# Substitutions in a minibinder against an N-acetyltransferase

The target is an N-acetyltransferase from Alphaproteobacteria.

Target sequence: MPEDAAQLLDLIRQHALFERATARVTEAGLVSILSTDKPLTHLIVAEDGKSLIGYAAVTFDYALWTVCRFAHLDCLFVRETARGQGIGKRLFERACLLAEEDGAERIEWQTPSWNLDAIRFYQREGGTGQPKIRFSRHVNQPEGSGGSGRH

Starting binder: DRDRDRVRRSYGDVEYRLREEDDVVRIDILDRDGRPRRGKYVNVYVPDRDGPVRLRYVASSEGFRIDRDFRRDATLDEIEDRVRDVVRDRFDR

The two are predicted to dock like this:
Amino acid sequence: MPEDAAQLLDLIRQHALFERATARVTEAGLVSILSTDKPLTHLIVAEDGKSLIGYAAVTFDYALWTVCRFAHLDCLFVRETARGQGIGKRLFERACLLAEEDGAERIEWQTPSWNLDAIRFYQREGGTGQPKIRFSRHVNQPEGSGGSGRH
Amino acid sequence: DRDRDRVRRSYGDVEYRLREEDDVVRIDILDRDGRPRRGKYVNVYVPDRDGPVRLRYVASSEGFRIDRDFRRDATLDEIEDRVRDVVRDRFDR
Repeated sequence: MPEDAAQLLDLIRQHALFERATARVTEAGLVSILSTDKPLTHLIVAEDGKSLIGYAAVTFDYALWTVCRFAHLDCLFVRETARGQGIGKRLFERACLLAEEDGAERIEWQTPSWNLDAIRFYQREGGTGQPKIRFSRHVNQPEGSGGSGRH
Repeated sequence: DRDRDRVRRSYGDVEYRLREEDDVVRIDILDRDGRPRRGKYVNVYVPDRDGPVRLRYVASSEGFRIDRDFRRDATLDEIEDRVRDVVRDRFDR
């Protein structure tokens, strides 16, 4: 529900801070996501009383070579004060069920190589890790950035 | 060993089996031989009976799940009563 947006934003910002990053999502952006019938990202929260203490985000893609839908576990986070209680495992297992419900054959995710605790957790949960280089490039750059065209 | 924690039911022209594990009640749609039909199921998410922490969907599409407010002590009969019209309407063909 849209009323979850403020606490969820706080969780997302704590998650980003833990990973030495900045979350660019706004409360208004979250309200929009929480209000749509067919969101591009699926969100599960862990709730203790009135407090949100963790979340998972799942997105979907399509693999041409195997002609299958697959899921990405985009986010998985539990507040530091709530760790050690199996909540991460419950969120992970629920994300796997969500992937199955949406027709995915597998679920994939990434974690930074410096995050040894996350790597150990994912190995316990049956994940098989492989190294890859992730590339990115902006696609809407104005022609001539820096005063002239560059290729 | 197939009979572990399962209840067979019918409603309308739909036959199904309920099974509860943790905070999920799985409803499999059965064929005439009593076997689950591939890809024909619903997961009903209920509160975890053992702990104070609940998992809840806050952004997702409709699909093979029902996420409603149930009490921790809701019985399988109470859960079925709340969802069987949705199950019938989706799978009664």

All structures and effects described here are computed, and none has been confirmed by experiment.

## p.Ala59Phe + p.Phe64Asp

Problem: How does this variant compare with the reference, the best design so far, initially the starting binder?

Solution: It is predicted to destabilize the complex greatly. In the reference, binder Ala59 sits against target Leu34, Pro39 and Leu43, while loop residue Phe64 touches target Glu101. The variant has no reliable placement. Crowding at 59 or charge repulsion at 64 could be responsible.

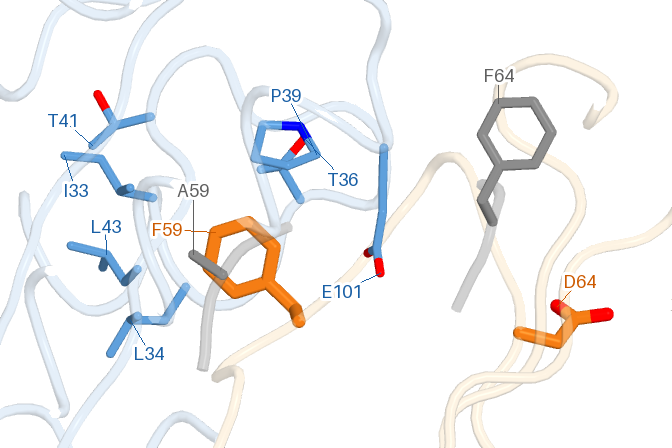
The p.Ala59Phe + p.Phe64Asp sites, with old side chains gray, new ones orange, and target residues including Leu34, Pro39, Leu43 and Glu101 blue. The close-ups each come from a single predicted structure, whose polar contacts are dashed; the text counts only contacts that most of the models share.

## p.Tyr45His + p.Val53Glu

Problem: What follows from changing a strand tyrosine and a loop valine together?

Solution: Strong destabilization is predicted, with no dependable binding geometry. Binder Tyr45 lies against target Arg94 and hydrogen-bonds to Glu101, and Val53 nestles among target Asp48, Ile53 and Ile87. Histidine may lack the reach, or glutamate may suit that greasy, partly acidic patch poorly.

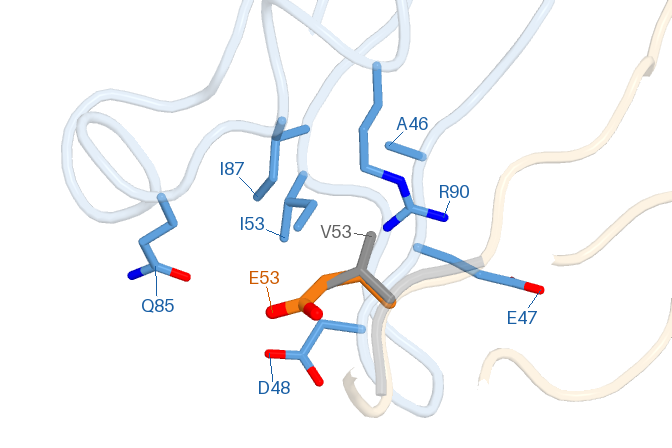
The p.Val53Glu site with target Asp48, Ile53, Ile87 and Arg90.

## p.Asp48Glu + p.Tyr57Leu

Problem: What do a longer acid and a nonaromatic hydrophobe do?

Solution: Together they are predicted to destabilize the complex. Binder loop residue Asp48 forms a salt bridge with target Arg90, and strand residue Tyr57 contacts target Ile44, Arg94 and Leu98. The variant's placement is uncertain, and neither substitution can be blamed individually.

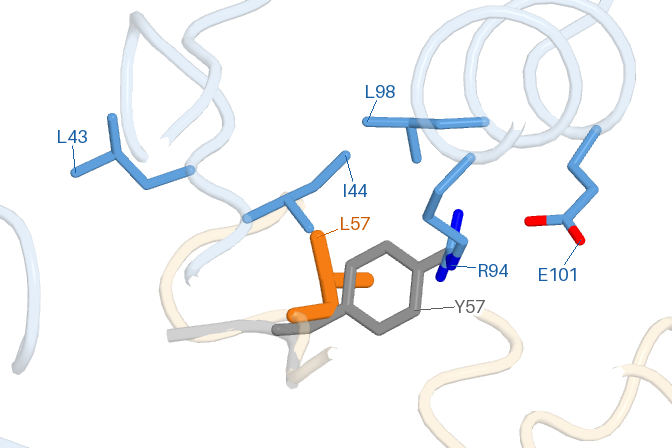
The p.Tyr57Leu site with target Ile44, Arg94 and Leu98.

## p.Tyr57Glu

Problem: How does a charge fare at binder position 57?

Solution: Glutamate is predicted to destabilize the complex severely, leaving no credible arrangement. It probably makes a poor substitute for the ring beside target Ile44 and Leu98, since burying a charge among hydrocarbons is costly.

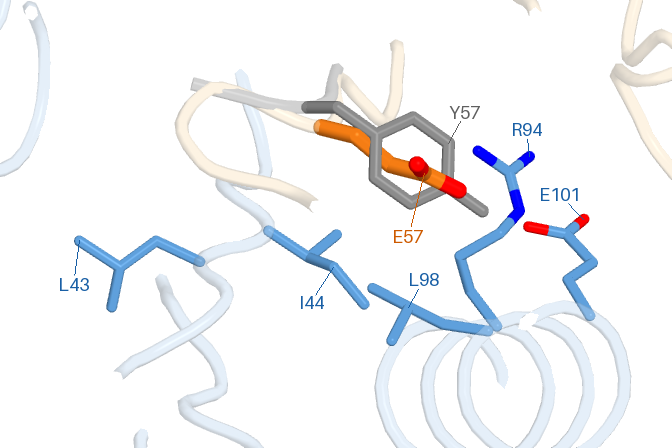
The p.Tyr57Glu site with target Ile44, Leu98 and Glu101.

## p.Arg54Leu

Problem: What happens when this strand arginine becomes leucine?

Solution: The prediction is a greatly destabilized complex, without a reliable docking position. Binder Arg54 pairs with target Glu47 through backbone hydrogen bonding, which leucine could also provide. The contacts therefore leave the loss unexplained.

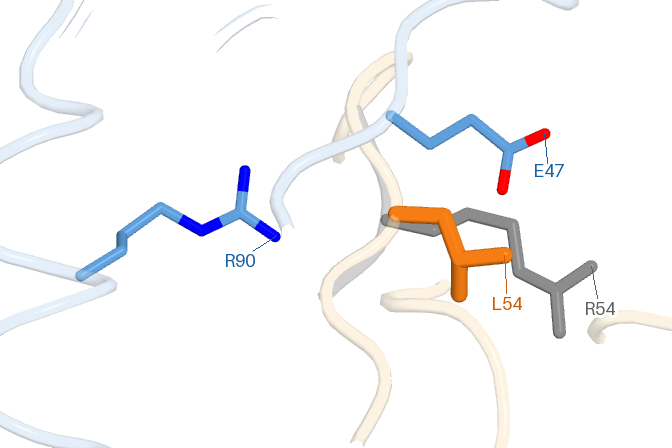
The p.Arg54Leu site with target Glu47 and Arg90.

## p.Tyr41Phe + p.Arg54Asn

Problem: What is the effect of removing a hydroxyl at 41 and shortening side chain 54?

Solution: The pair is predicted to stabilize the complex, and this variant becomes the reference. Binder Tyr41 hydrogen-bonded to the backbone of target Glu100, whereas Phe41 rests against Glu100 and Glu101 on the target's helix. Asn54 retains the backbone link to target Glu47. Better ring packing may help, but the two contributions cannot be separated.

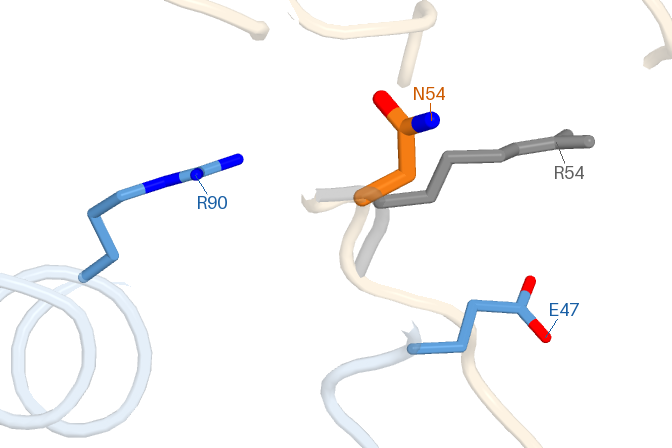
The p.Arg54Asn site with target Glu47 and Arg90.

## p.Phe41His + p.Asn54Arg

Problem: What if 41 takes a polar ring while 54 returns to arginine?

Solution: A large destabilization is predicted. With no trustworthy placement, neither Phe41's contacts with target Glu100 and Glu101 nor the backbone link to Glu47 has a clear counterpart. The starting binder accommodated Arg54, which casts suspicion on His41 without isolating it.

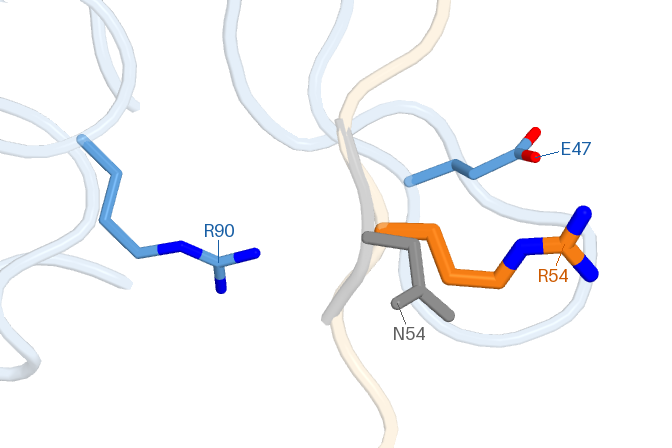
The p.Asn54Arg site with target Glu47 and Arg90.

## p.Arg56Met

Problem: How does a long, neutral side chain perform here?

Solution: Methionine is predicted to destabilize the complex sharply, and the binder's position becomes uncertain. Arg56, on the binder's pairing strand, forms salt bridges with target Asp4 and Glu47 and a backbone hydrogen bond with Val45. Methionine cannot pair with those acids, the likely cause.

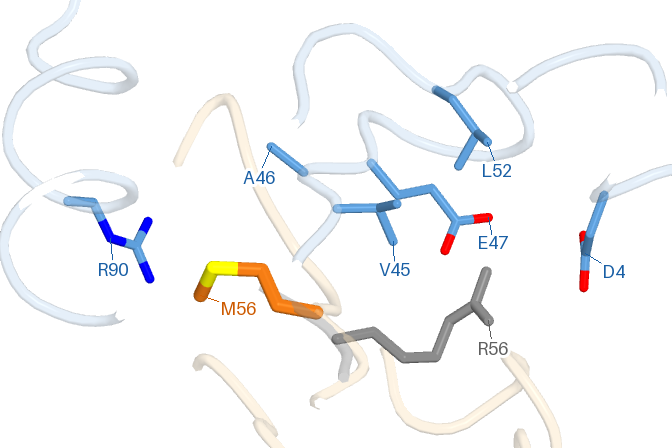
The p.Arg56Met site with target Asp4, Val45 and Glu47.

## p.Val53Gly

Problem: What comes of removing this loop side chain?

Solution: Its removal is predicted to destabilize the complex greatly. Binder Gly53 keeps the backbone hydrogen bond to target Arg90, and Pro52 adds another, but valine's packing against target Asp48, Ile53 and Ile87 disappears. The extra bond apparently cannot compensate.

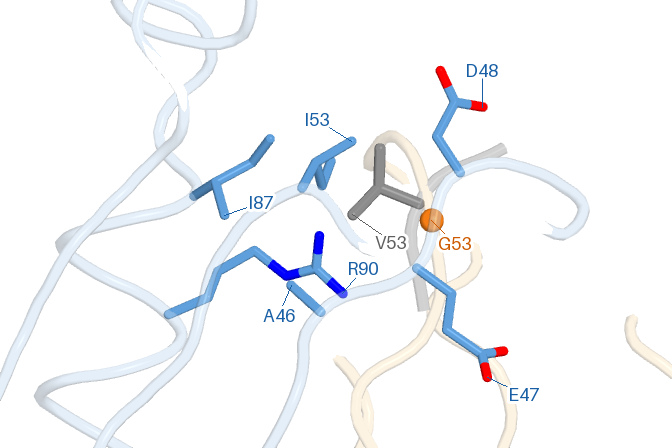
The p.Val53Gly site with target Asp48, Ile53, Ile87 and Arg90.

## p.Ala59Pro + p.Arg65Val

Problem: What do proline at the strand's end and valine in the following loop do?

Solution: They are predicted to destabilize the complex substantially. Binder Pro59 meets target Met1 instead of Pro39 and Leu43, losing alanine's backbone bond to Leu43. Val65 only grazes target Glu101, arginine's former salt-bridge partner, and binder Ser60 loses its hydrogen bond to target His42. Proline's missing amide hydrogen and the lost charge could both matter.

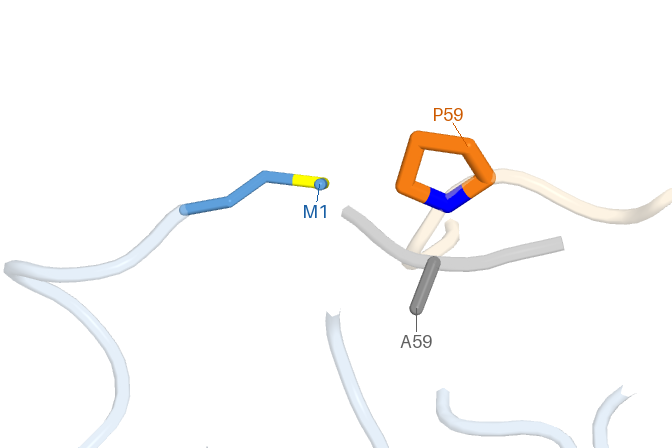
The p.Ala59Pro site with target Met1, the old binder superimposed on the new pose.

## p.Tyr57Ile

Problem: How does a branched hydrophobe compare with the ring at 57?

Solution: Isoleucine is predicted to stabilize the complex and is carried into the reference. Tyrosine touched target Ile44 and Leu98, while binder Ile57 touches only Leu98, so the contacts do not explain the gain. Isoleucine's preference for strands may contribute.

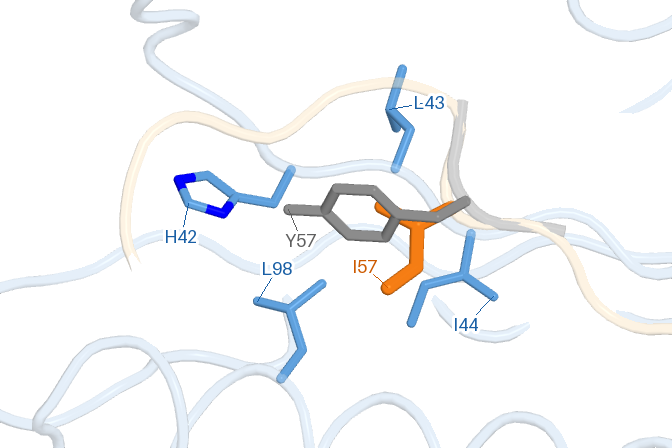
The p.Tyr57Ile site with target Ile44 and Leu98.

## p.Ala59Phe

Problem: What does phenylalanine at 59 do on its own?

Solution: Even alone, it is predicted to destabilize the complex heavily, with no convincing placement. Binder Ala59 fits against target Pro39 and Leu43, where a ring probably lacks room. This substitution could thus account for the first variant's result, leaving Asp64's effect unknown.

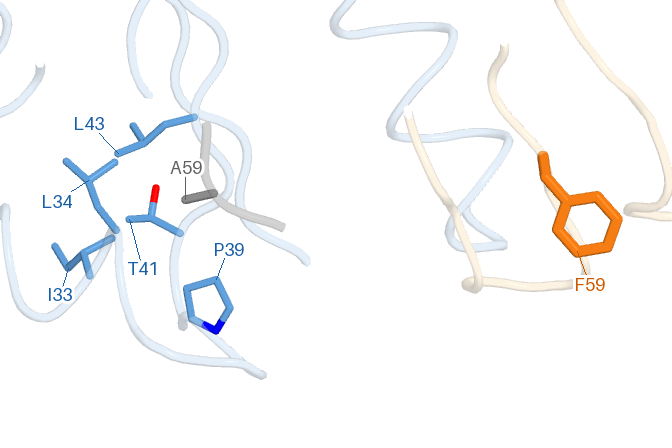
The p.Ala59Phe variant overlaid on the earlier design's pose, with target Leu34, Pro39 and Leu43.

## p.Leu55Ile

Problem: What changes when this strand leucine becomes its isomer?

Solution: Predicted stability is essentially unchanged, so the reference keeps leucine. Both side chains contact target Ala46, Arg90, Leu91 and Arg94. Ile55 adds a backbone hydrogen bond to Arg94, and binder Ala59 now touches target Ile33 and Leu34, without evident benefit.

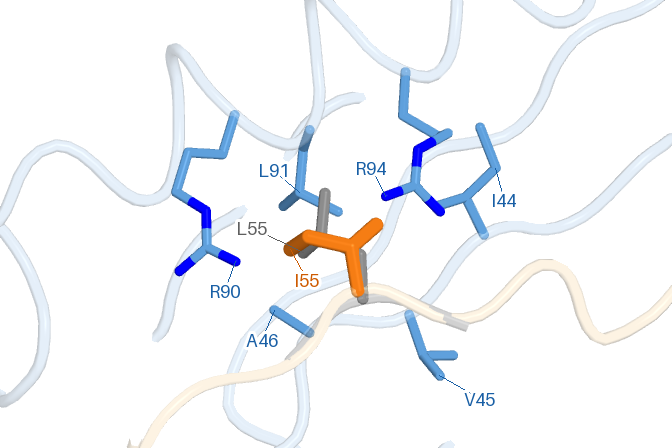
The p.Leu55Ile site with target Ala46, Arg90, Leu91 and Arg94.

## p.Leu55Trp

Problem: And what about tryptophan at the same position?

Solution: Here the complex is predicted to be greatly destabilized. Trp55 keeps leucine's partners, but binder Val53, while gaining target Ala46, loses its packing against Asp48 and Ile87 and its hydrogen bond to Arg90. The bulky ring seems to displace the neighboring loop.

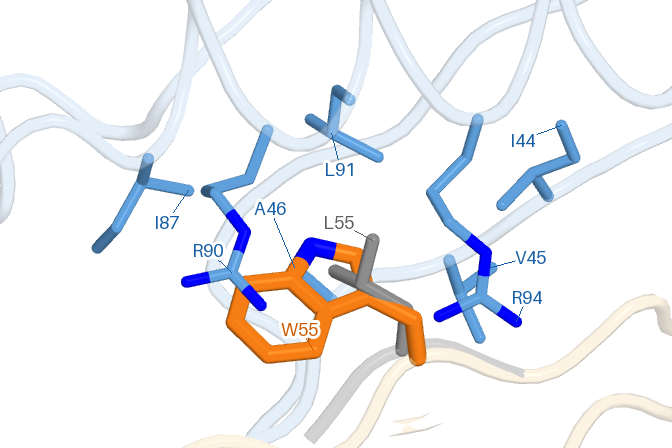
The p.Leu55Trp site with target Ala46, Ile87, Arg90, Leu91 and Arg94.

## p.Asn43Lys

Problem: How does lysine fare opposite a target glutamate?

Solution: It is predicted to destabilize the complex drastically, leaving the binder without a reliable position. Asn43, on a binder strand, touches and hydrogen-bonds to target Glu101. Despite its complementary charge, lysine may be too long for this spot.

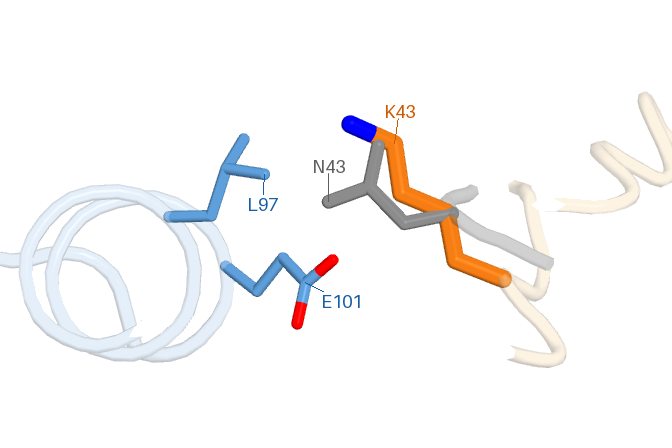
The p.Asn43Lys site with target Leu97 and Glu101.

## What this target wants from a binder

The best design carries p.Tyr41Phe + p.Arg54Asn + p.Tyr57Ile. Its complex is confidently modelled and predicted to be far more stable than the starting one.

Final binder: DRDRDRVRRSYGDVEYRLREEDDVVRIDILDRDGRPRRGKFVNVYVPDRDGPVNLRIVASSEGFRIDRDFRRDATLDEIEDRVRDVVRDRFDR

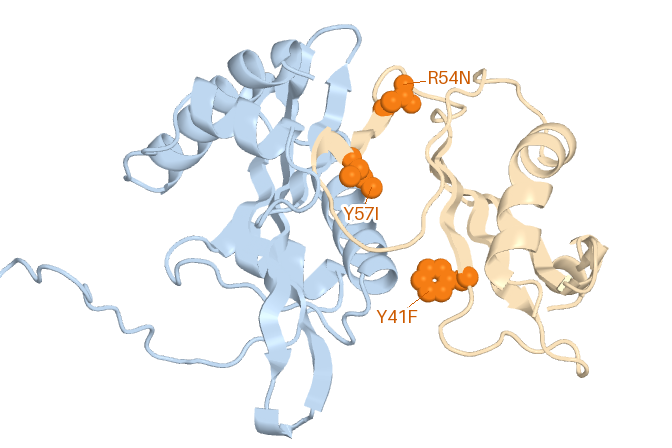
The final complex, with the target pale blue, the binder pale orange and the substituted side chains as orange spheres.

The predictions favor a binder strand, residues 54–59, that pairs backbone to backbone with target Leu43, Val45 and Glu47. Along it and just before it, they favor compact hydrophobes: valine at 53, leucine or isoleucine at 55, isoleucine at 57 and alanine at 59. Position 56 appears to need a positive charge for target Asp4 and Glu47. Asn54 and Phe41 are supported as a pair.

Against the target's helix, the best design keeps binder Asn43, Tyr45 and Arg65 at Glu101, Arg26 at Glu100, and the acids Asp23 and Asp48 at Arg90. Of these, only Asn43 was varied alone.

The predictions argue against large rings at 55 or 59, glycine at 53, leucine at 54, methionine at 56, glutamate at 57 and lysine at 43. A suitable size and chemistry at each position appear to matter more than added contacts.